The target is a DUF4377 domain-containing protein from Porphyromonas, possibly a single domain of the full protein.

Target sequence: MNNTIEEDWTEDITILVASDIVDFYPFENNGIPTKGIKVKEESDKVWKSLPVTFIAGFNYESGYEYKLQVLKNHLARHPMDGLAYSYSLKEIIYKKKVVNIP

Starting nanobody: QVQLQESGGGLVQPGGSLRLSCAASGSTVSFNIMGWYRQDPGKGRELVALILRGGSAHYAGSVKGRFTISRDNAKNTVYLEMSSLKPEDTAVYYCNAFLLGRGGYAGNFWGQGTQVTVSS

In silico complex, binder last:
Amino acid sequence: MNNTIEEDWTEDITILVASDIVDFYPFENNGIPTKGIKVKEESDKVWKSLPVTFIAGFNYESGYEYKLQVLKNHLARHPMDGLAYSYSLKEIIYKKKVVNIP
Amino acid sequence: QVQLQESGGGLVQPGGSLRLSCAASGSTVSFNIMGWYRQDPGKGRELVALILRGGSAHYAGSVKGRFTISRDNAKNTVYLEMSSLKPEDTAVYYCNAFLLGRGGYAGNFWGQGTQVTVSS
């Protein structure tokens, strides 16, 4: 009766968010940057740049570093020219103000 | 241009039920994720439930078994059926919609909120 249906899926993960707003270069924007954030999944070794709006339910404040519990939503459809996942905020584990060294 | 319109909040006695609705306009495609967050006075917004385009749903532990989220992709509308309501469910409930577009675009949209009050 039912056809096979492509399905999204989610997993709970922890991510780190760095304190500085960075340039993010959307593929469609011909090299013109928008505001971005640096994010690292706790299980990964590599920081990546994402749009400042990428984490649903999260209002980023520059000057703070964060550890967040999020749902990582894996999108089952063919990827557009972009990422095949997103994050939805569940909880701010910590929010720590970064003090610059003179 | 994306606008979210919430409805269905109100005052209800403990043990009662409410149904929230949120209709989105200004998008020609369905959102990747729609959901509900809530905010107590003096606190940040807390995830209540979300639902992906394909129908997969996630619930906060405090509402699992009492709340049901659903969506109508053709209408870009999300619903929250709330039952067995408790005073601790009192909050402003916010609709949230997320769209991941081409080239790394990310749209994160919020409604204005609807008050739910559970009080004897």

Residues are numbered sequentially along each chain, not by an antibody scheme. All structures and binding effects here come from computation rather than experiment.

The nanobody lays CDR1 and CDR2 across the target's strands, touching T10, L71 and N73 and the neighboring loop residues D8 and L75. CDR3 reaches further, with F98 and L100 against target F54, and R102 forming salt bridges to target E28 and D81. Framework residues Y37 and W110 rest on target G57.

## Round 1: position 32

Should N be swapped to F at position 32, recognition of the target is predicted to deteriorate. In CDR1, N32 lies against target L75, whereas the ring finds no steady partner. Binder G54 also loses its backbone hydrogen bond to target D8. Extra hydrophobic bulk apparently has nowhere useful to go here.

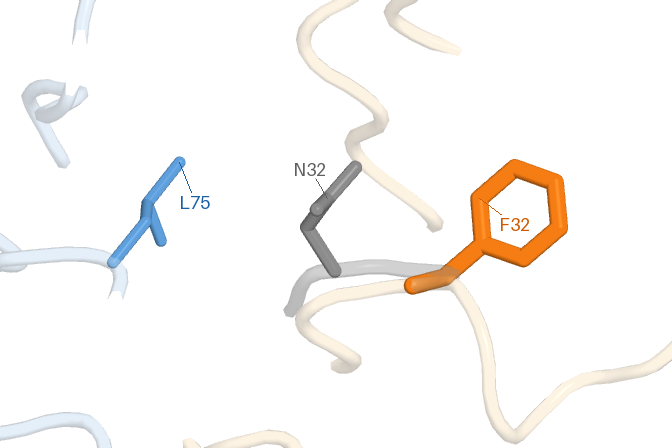
N to F at position 32 beside target L75, with the old side chain gray, the new one orange and target residues blue. Throughout, dashed lines are the polar contacts of just the one model drawn; only those that persist from model to model count as bonds in the text.

## Round 2: position 104

The variant with G to L at position 104 looks, in the prediction, like a better binder than the running best. This CDR3 glycine only grazes the target, while leucine settles against target F24 and L83. Covering that hydrophobic patch probably outweighs the framework contacts lost elsewhere. The swap is carried forward.

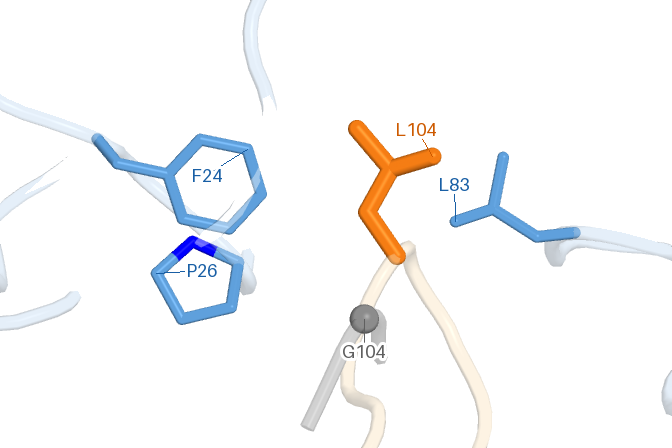
G to L at position 104, with target F24, P26 and L83.

## Round 3: positions 56, 101 and 102

S to T at position 56, G to P at 101 and R to K at 102, assessed together, give no real change in predicted affinity. Binder T56 gains a hydrogen bond to the backbone of target D8, but K102 lacks arginine's salt bridge to target D81, and P101 makes no lasting contact. Binder L104 also loses its packing. Gains and losses may cancel, and the running best stays.

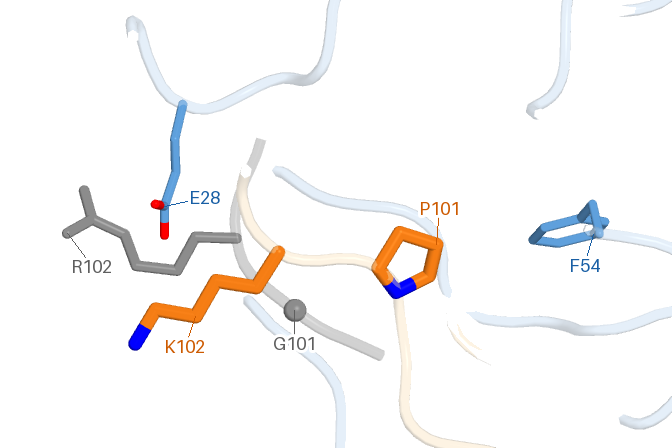
R to K at position 102 and G to P at 101 near target E28 and F54, with the old binder laid onto the new pose.

## Round 4: position 98

The variant with F to L at position 98 is expected to bind on par with the running best. The CDR3 ring sits on target F54 and S86, while leucine only brushes S86. New contacts from binder R102 and Y105 to target E28 may compensate. F98 is retained.

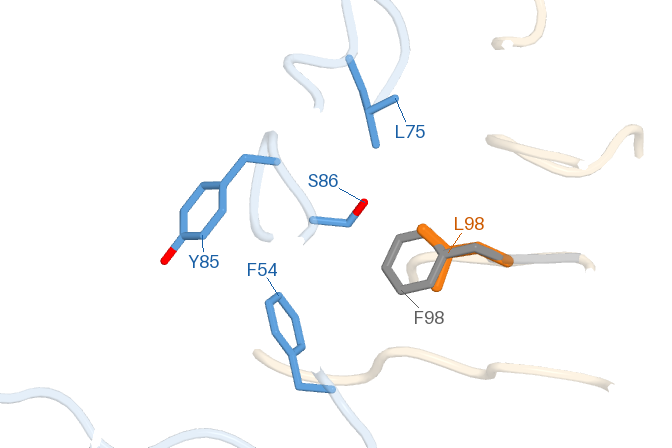
F to L at position 98, with target F54, L75, Y85 and S86.

## Round 5: position 100

The model suggests that L to F at position 100 leaves affinity lower than before. The ring keeps leucine's contacts with target L75 and L83 and trades A84 for H78 and P79. However, binder N32 loses its hydrogen bond to the backbone of target R77, and binder I33 leaves target L75. The larger side chain may be unseating CDR1, so leucine stays.

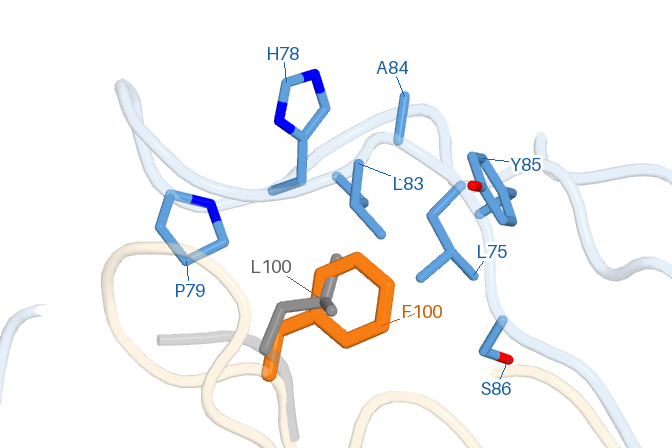
L to F at position 100, with target L75, H78, P79, L83 and A84.

## Round 6: position 104

Should L be swapped to F at position 104, recognition is expected to continue essentially unaltered. Both side chains cover target F24 and L83, so aromaticity seems to add nothing. Leucine remains.

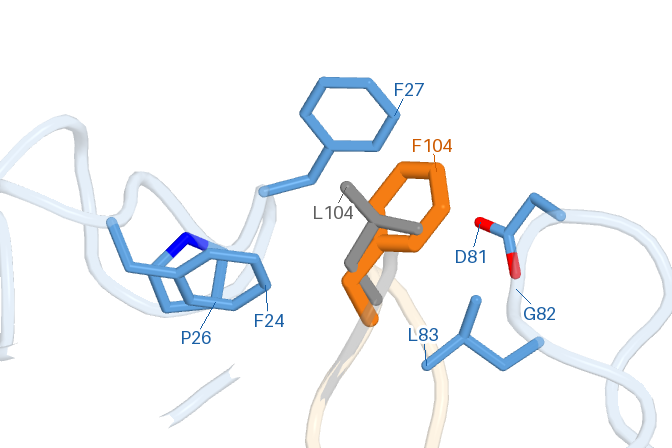
L to F at position 104, with target F24, P26, F27 and L83.

## Round 7: positions 56, 103 and 104

The variant with S to Q at position 56, G to Y at 103 and L to Y at 104 is predicted to be neither better nor worse than the running best. Binder Y104 spreads further, onto target P26, F27 and G82, while Q56 stays marginal. Y103 leans on target D81 without glycine's backbone hydrogen bond, and binder N108 loses its bond to target T53. These losses may offset the wider coverage, and nothing is kept.

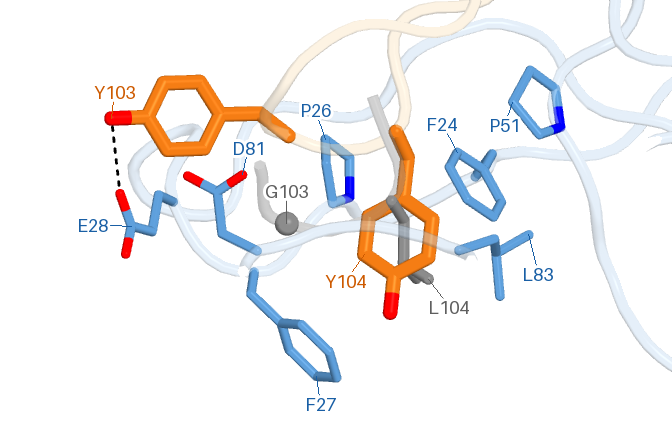
L to Y at position 104 and G to Y at 103, with target F24, P26, F27, D81 and L83.

## Round 8: position 108

N to Y at position 108, evaluated against the target, brings a loss in predicted affinity. The CDR3 asparagine hydrogen-bonds to the backbone of target T53 and F54. Tyrosine packs on F54 and bonds to the backbone of target Y87 instead, while binder F98 loses contact with F54. The compact amide probably suits this loop better, and it stays.

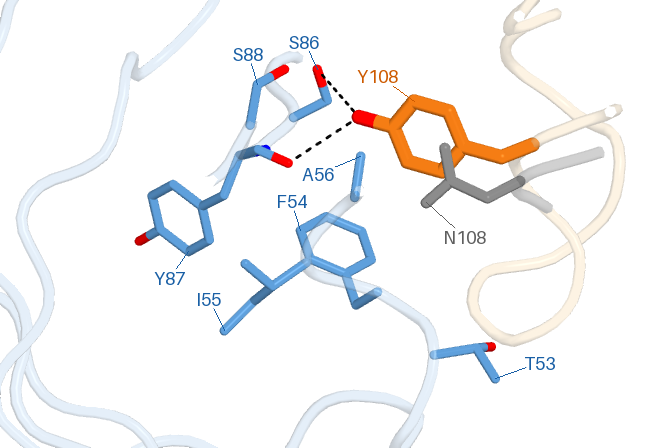
N to Y at position 108, with target T53, F54, A56 and Y87.

## Round 9: position 104

The variant with L to Y at position 104 alone is predicted to bind about as well as the running best. Tyrosine holds target L83 but lets go of F24, while binder H58 gains a hydrogen bond to target T10. The site seems tolerant of different large side chains. Leucine is kept.

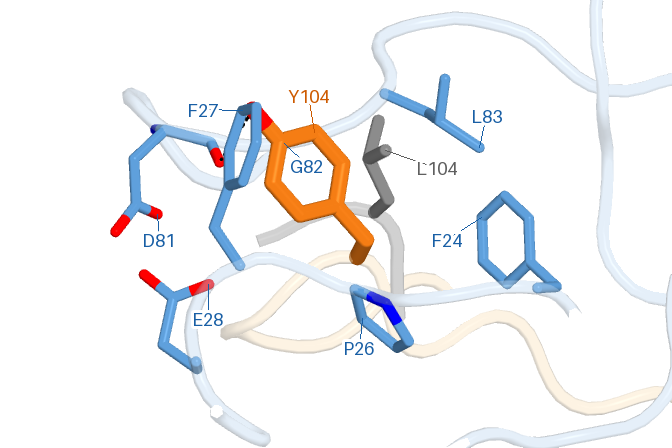
L to Y at position 104, with target F24, P26, F27 and L83.

## Round 10: positions 98, 100 and 101

The model suggests that F to M at position 98, L to D at 100 and G to R at 101 leave affinity far lower than before. Binder M98 misses target F54, and R101 finds no stable partner. D100 bonds to the backbone of target L83 but gives up leucine's packing on L75, L83 and A84. A charge in this hydrophobic site is a plausible cause, though no swap is isolated. All are discarded.

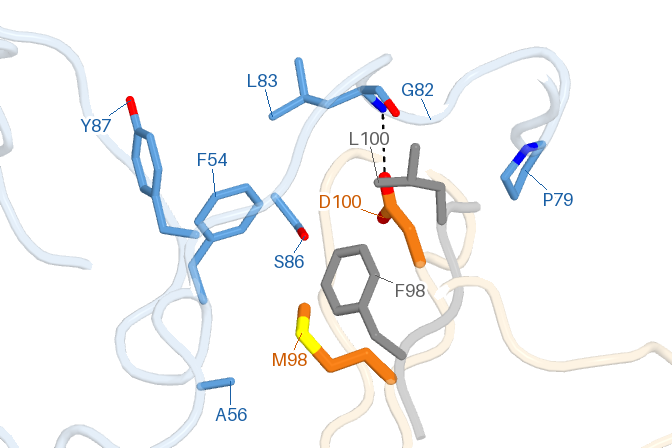
L to D at position 100 and F to M at 98, with target F54, L83 and S86.

## Round 11: position 52

Should L be swapped to F at position 52, recognition is predicted to improve. The CDR2 leucine touches target D8 and T10; phenylalanine keeps both and extends to N73 and L75. Its broad ring likely covers this stretch of strand surface more fully. Binder Y37 also gains a hydrogen bond to target S88. F52 joins the running best.

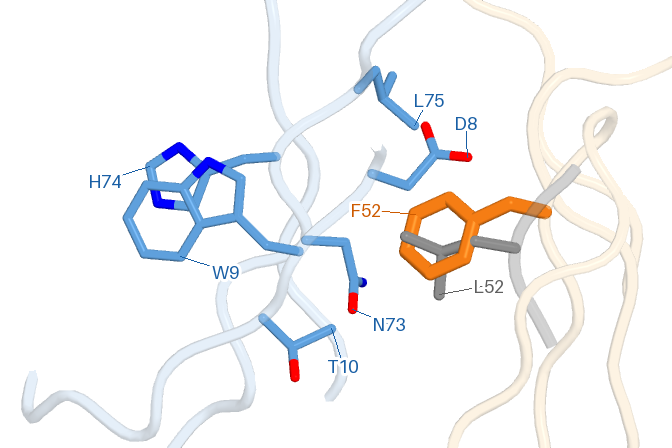
L to F at position 52, with target D8, T10, N73 and L75.

## Round 12: positions 99, 100 and 102

The variant with L to V at position 99, L to I at 100 and R to P at 102 looks, by computation, like a better binder than the running best. Position 99 makes no consistent contact either way. Binder I100 keeps target L75 and L83 and exchanges P79 and A84 for H78. P102 gives up the salt bridge to target D81, rests on target F27 and may stiffen CDR3. The credit cannot be divided, and all three are carried forward.

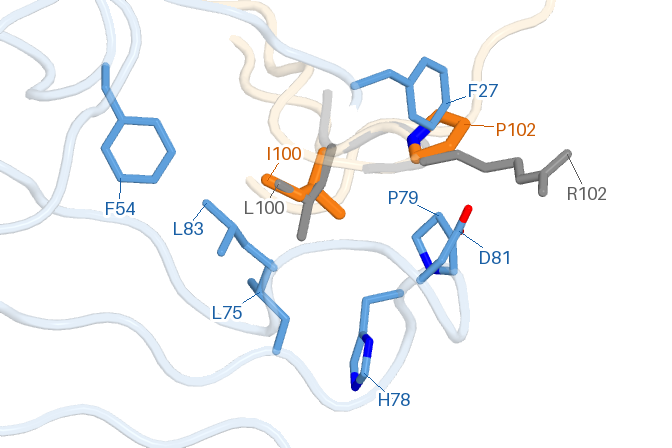
L to I at position 100 and R to P at 102, with target F27, L75, H78, D81 and L83.

## Round 13: position 52

F to T at position 52, set against the target, gives a large loss in computed affinity. Threonine hydrogen-bonds to target D8 but no longer covers T10, N73 or L75, and binder Y37 and N108 lose hydrogen bonds. A polar contact appears to be a poor substitute for the ring, which stays.

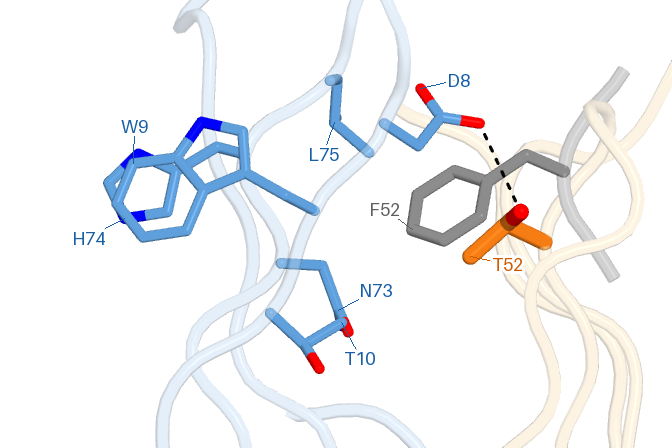
F to T at position 52, with target D8, T10, N73 and L75.

## Round 14: positions 52, 53 and 56

The variant with F to N at position 52, R to Q at 53 and S to Y at 56 is predicted to bind more weakly than the running best. Binder N52, like threonine, engages only target D8. Q53 removes a like-charge pairing with target R77 but also the packing against it, and Y56 finds no partner. Losing the ring is the likeliest cause, given round 13. None is adopted.

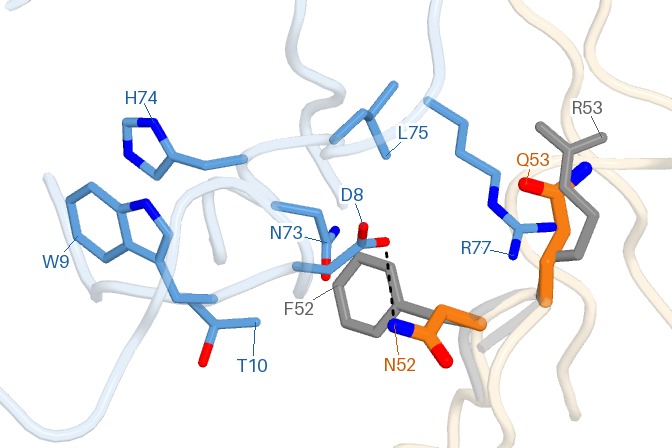
F to N at position 52 and R to Q at 53, with target D8, T10, N73, L75 and R77.

## Round 15: positions 58, 98 and 104

The model suggests that H to F at position 58, F to S at 98 and L to M at 104 leave affinity lower than before. Binder F58 meets target L71 as histidine does, but S98 vacates target F54 and S86. M104 keeps target F24 and L83 while losing leucine's packing and backbone hydrogen bond with P26. Either loss could matter, and the set is dropped.

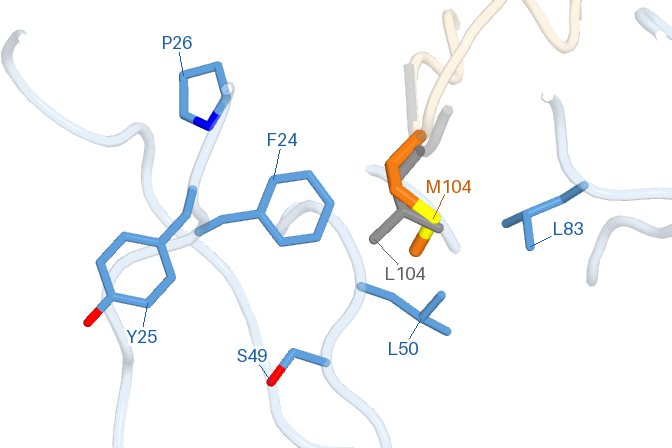
L to M at position 104, with target F24, P26 and L83.

## Round 16: position 103

Should G be swapped to N at position 103, recognition is expected to deteriorate. The backbone hydrogen bond to target D81 survives, and asparagine adds contact with target F27, so the contacts do not explain the decline. Glycine stays.

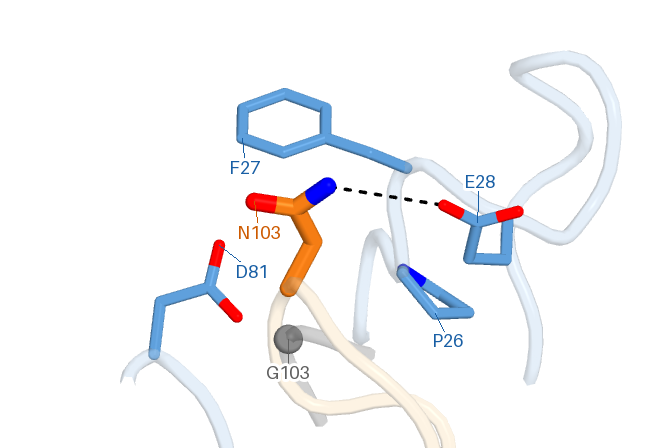
G to N at position 103, with target F27 and D81.

## Round 17: position 32

The variant with N to G at position 32 looks, as modelled, like a worse binder than the running best. Glycine hardly reaches target L75 and loses the hydrogen bond to the backbone of target R77. Together with round 1, this suggests that asparagine's size and polarity suit the site. N32 remains.

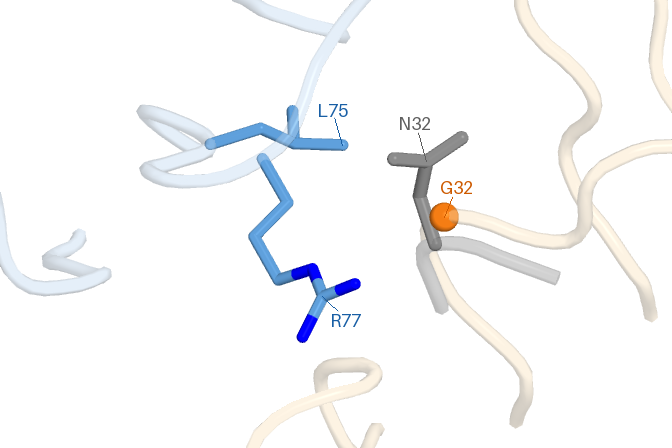
N to G at position 32, with target L75 and R77.

## Round 18: position 101

G to D at position 101, assessed against the target, brings a loss in predicted affinity. Glycine skims target P79, G82 and L83; aspartate makes no steady contact, and binder G103 loses its bond to target D81. Repulsion from D81 or a shifted loop could be responsible. Glycine is retained.

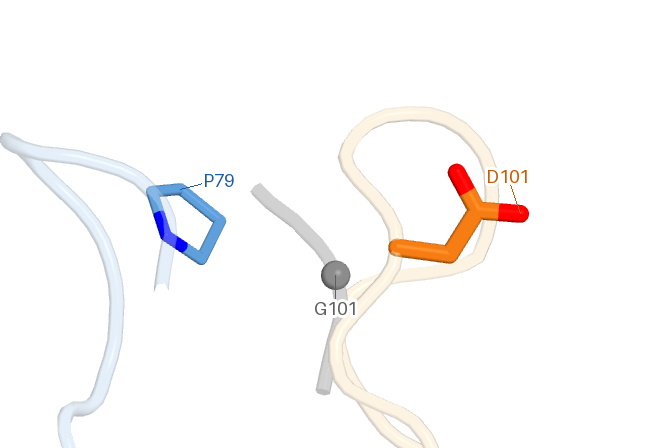
G to D at position 101, with target P79.

## The final design

The best design overall comes from round 12. It carries L to F at position 52, L to V at 99, L to I at 100, R to P at 102 and G to L at 104. It is predicted to bind far better than the start, with a confidently modelled interface.

Final sequence: QVQLQESGGGLVQPGGSLRLSCAASGSTVSFNIMGWYRQDPGKGRELVALIFRGGSAHYAGSVKGRFTISRDNAKNTVYLEMSSLKPEDTAVYYCNAFVIGPGLYAGNFWGQGTQVTVSS

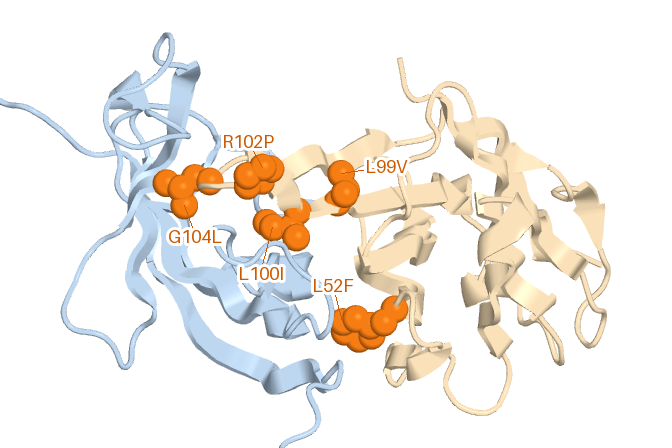
The final complex, with the target pale blue, the binder pale orange and side chains that differ from the start as orange spheres.

The predictions favor hydrophobic coverage at three binder positions. Position 52 wants an aromatic ring spanning target D8, T10, N73 and L75. Position 104 wants a large side chain near target F24 and L83, with leucine sufficient. Position 100 does best with leucine or isoleucine against target L75 and L83.

Around these, the predictions favor asparagines at 32 and 108, which bond to target backbone, and glycines at 101 and 103. Position 98 accepts phenylalanine or leucine, and the salt bridge from 102 is dispensable. They argue against small polar residues at 52, the bulky rings tried at 32, 100 and 108, glycine at 32, and aspartate at 101 and probably at 100.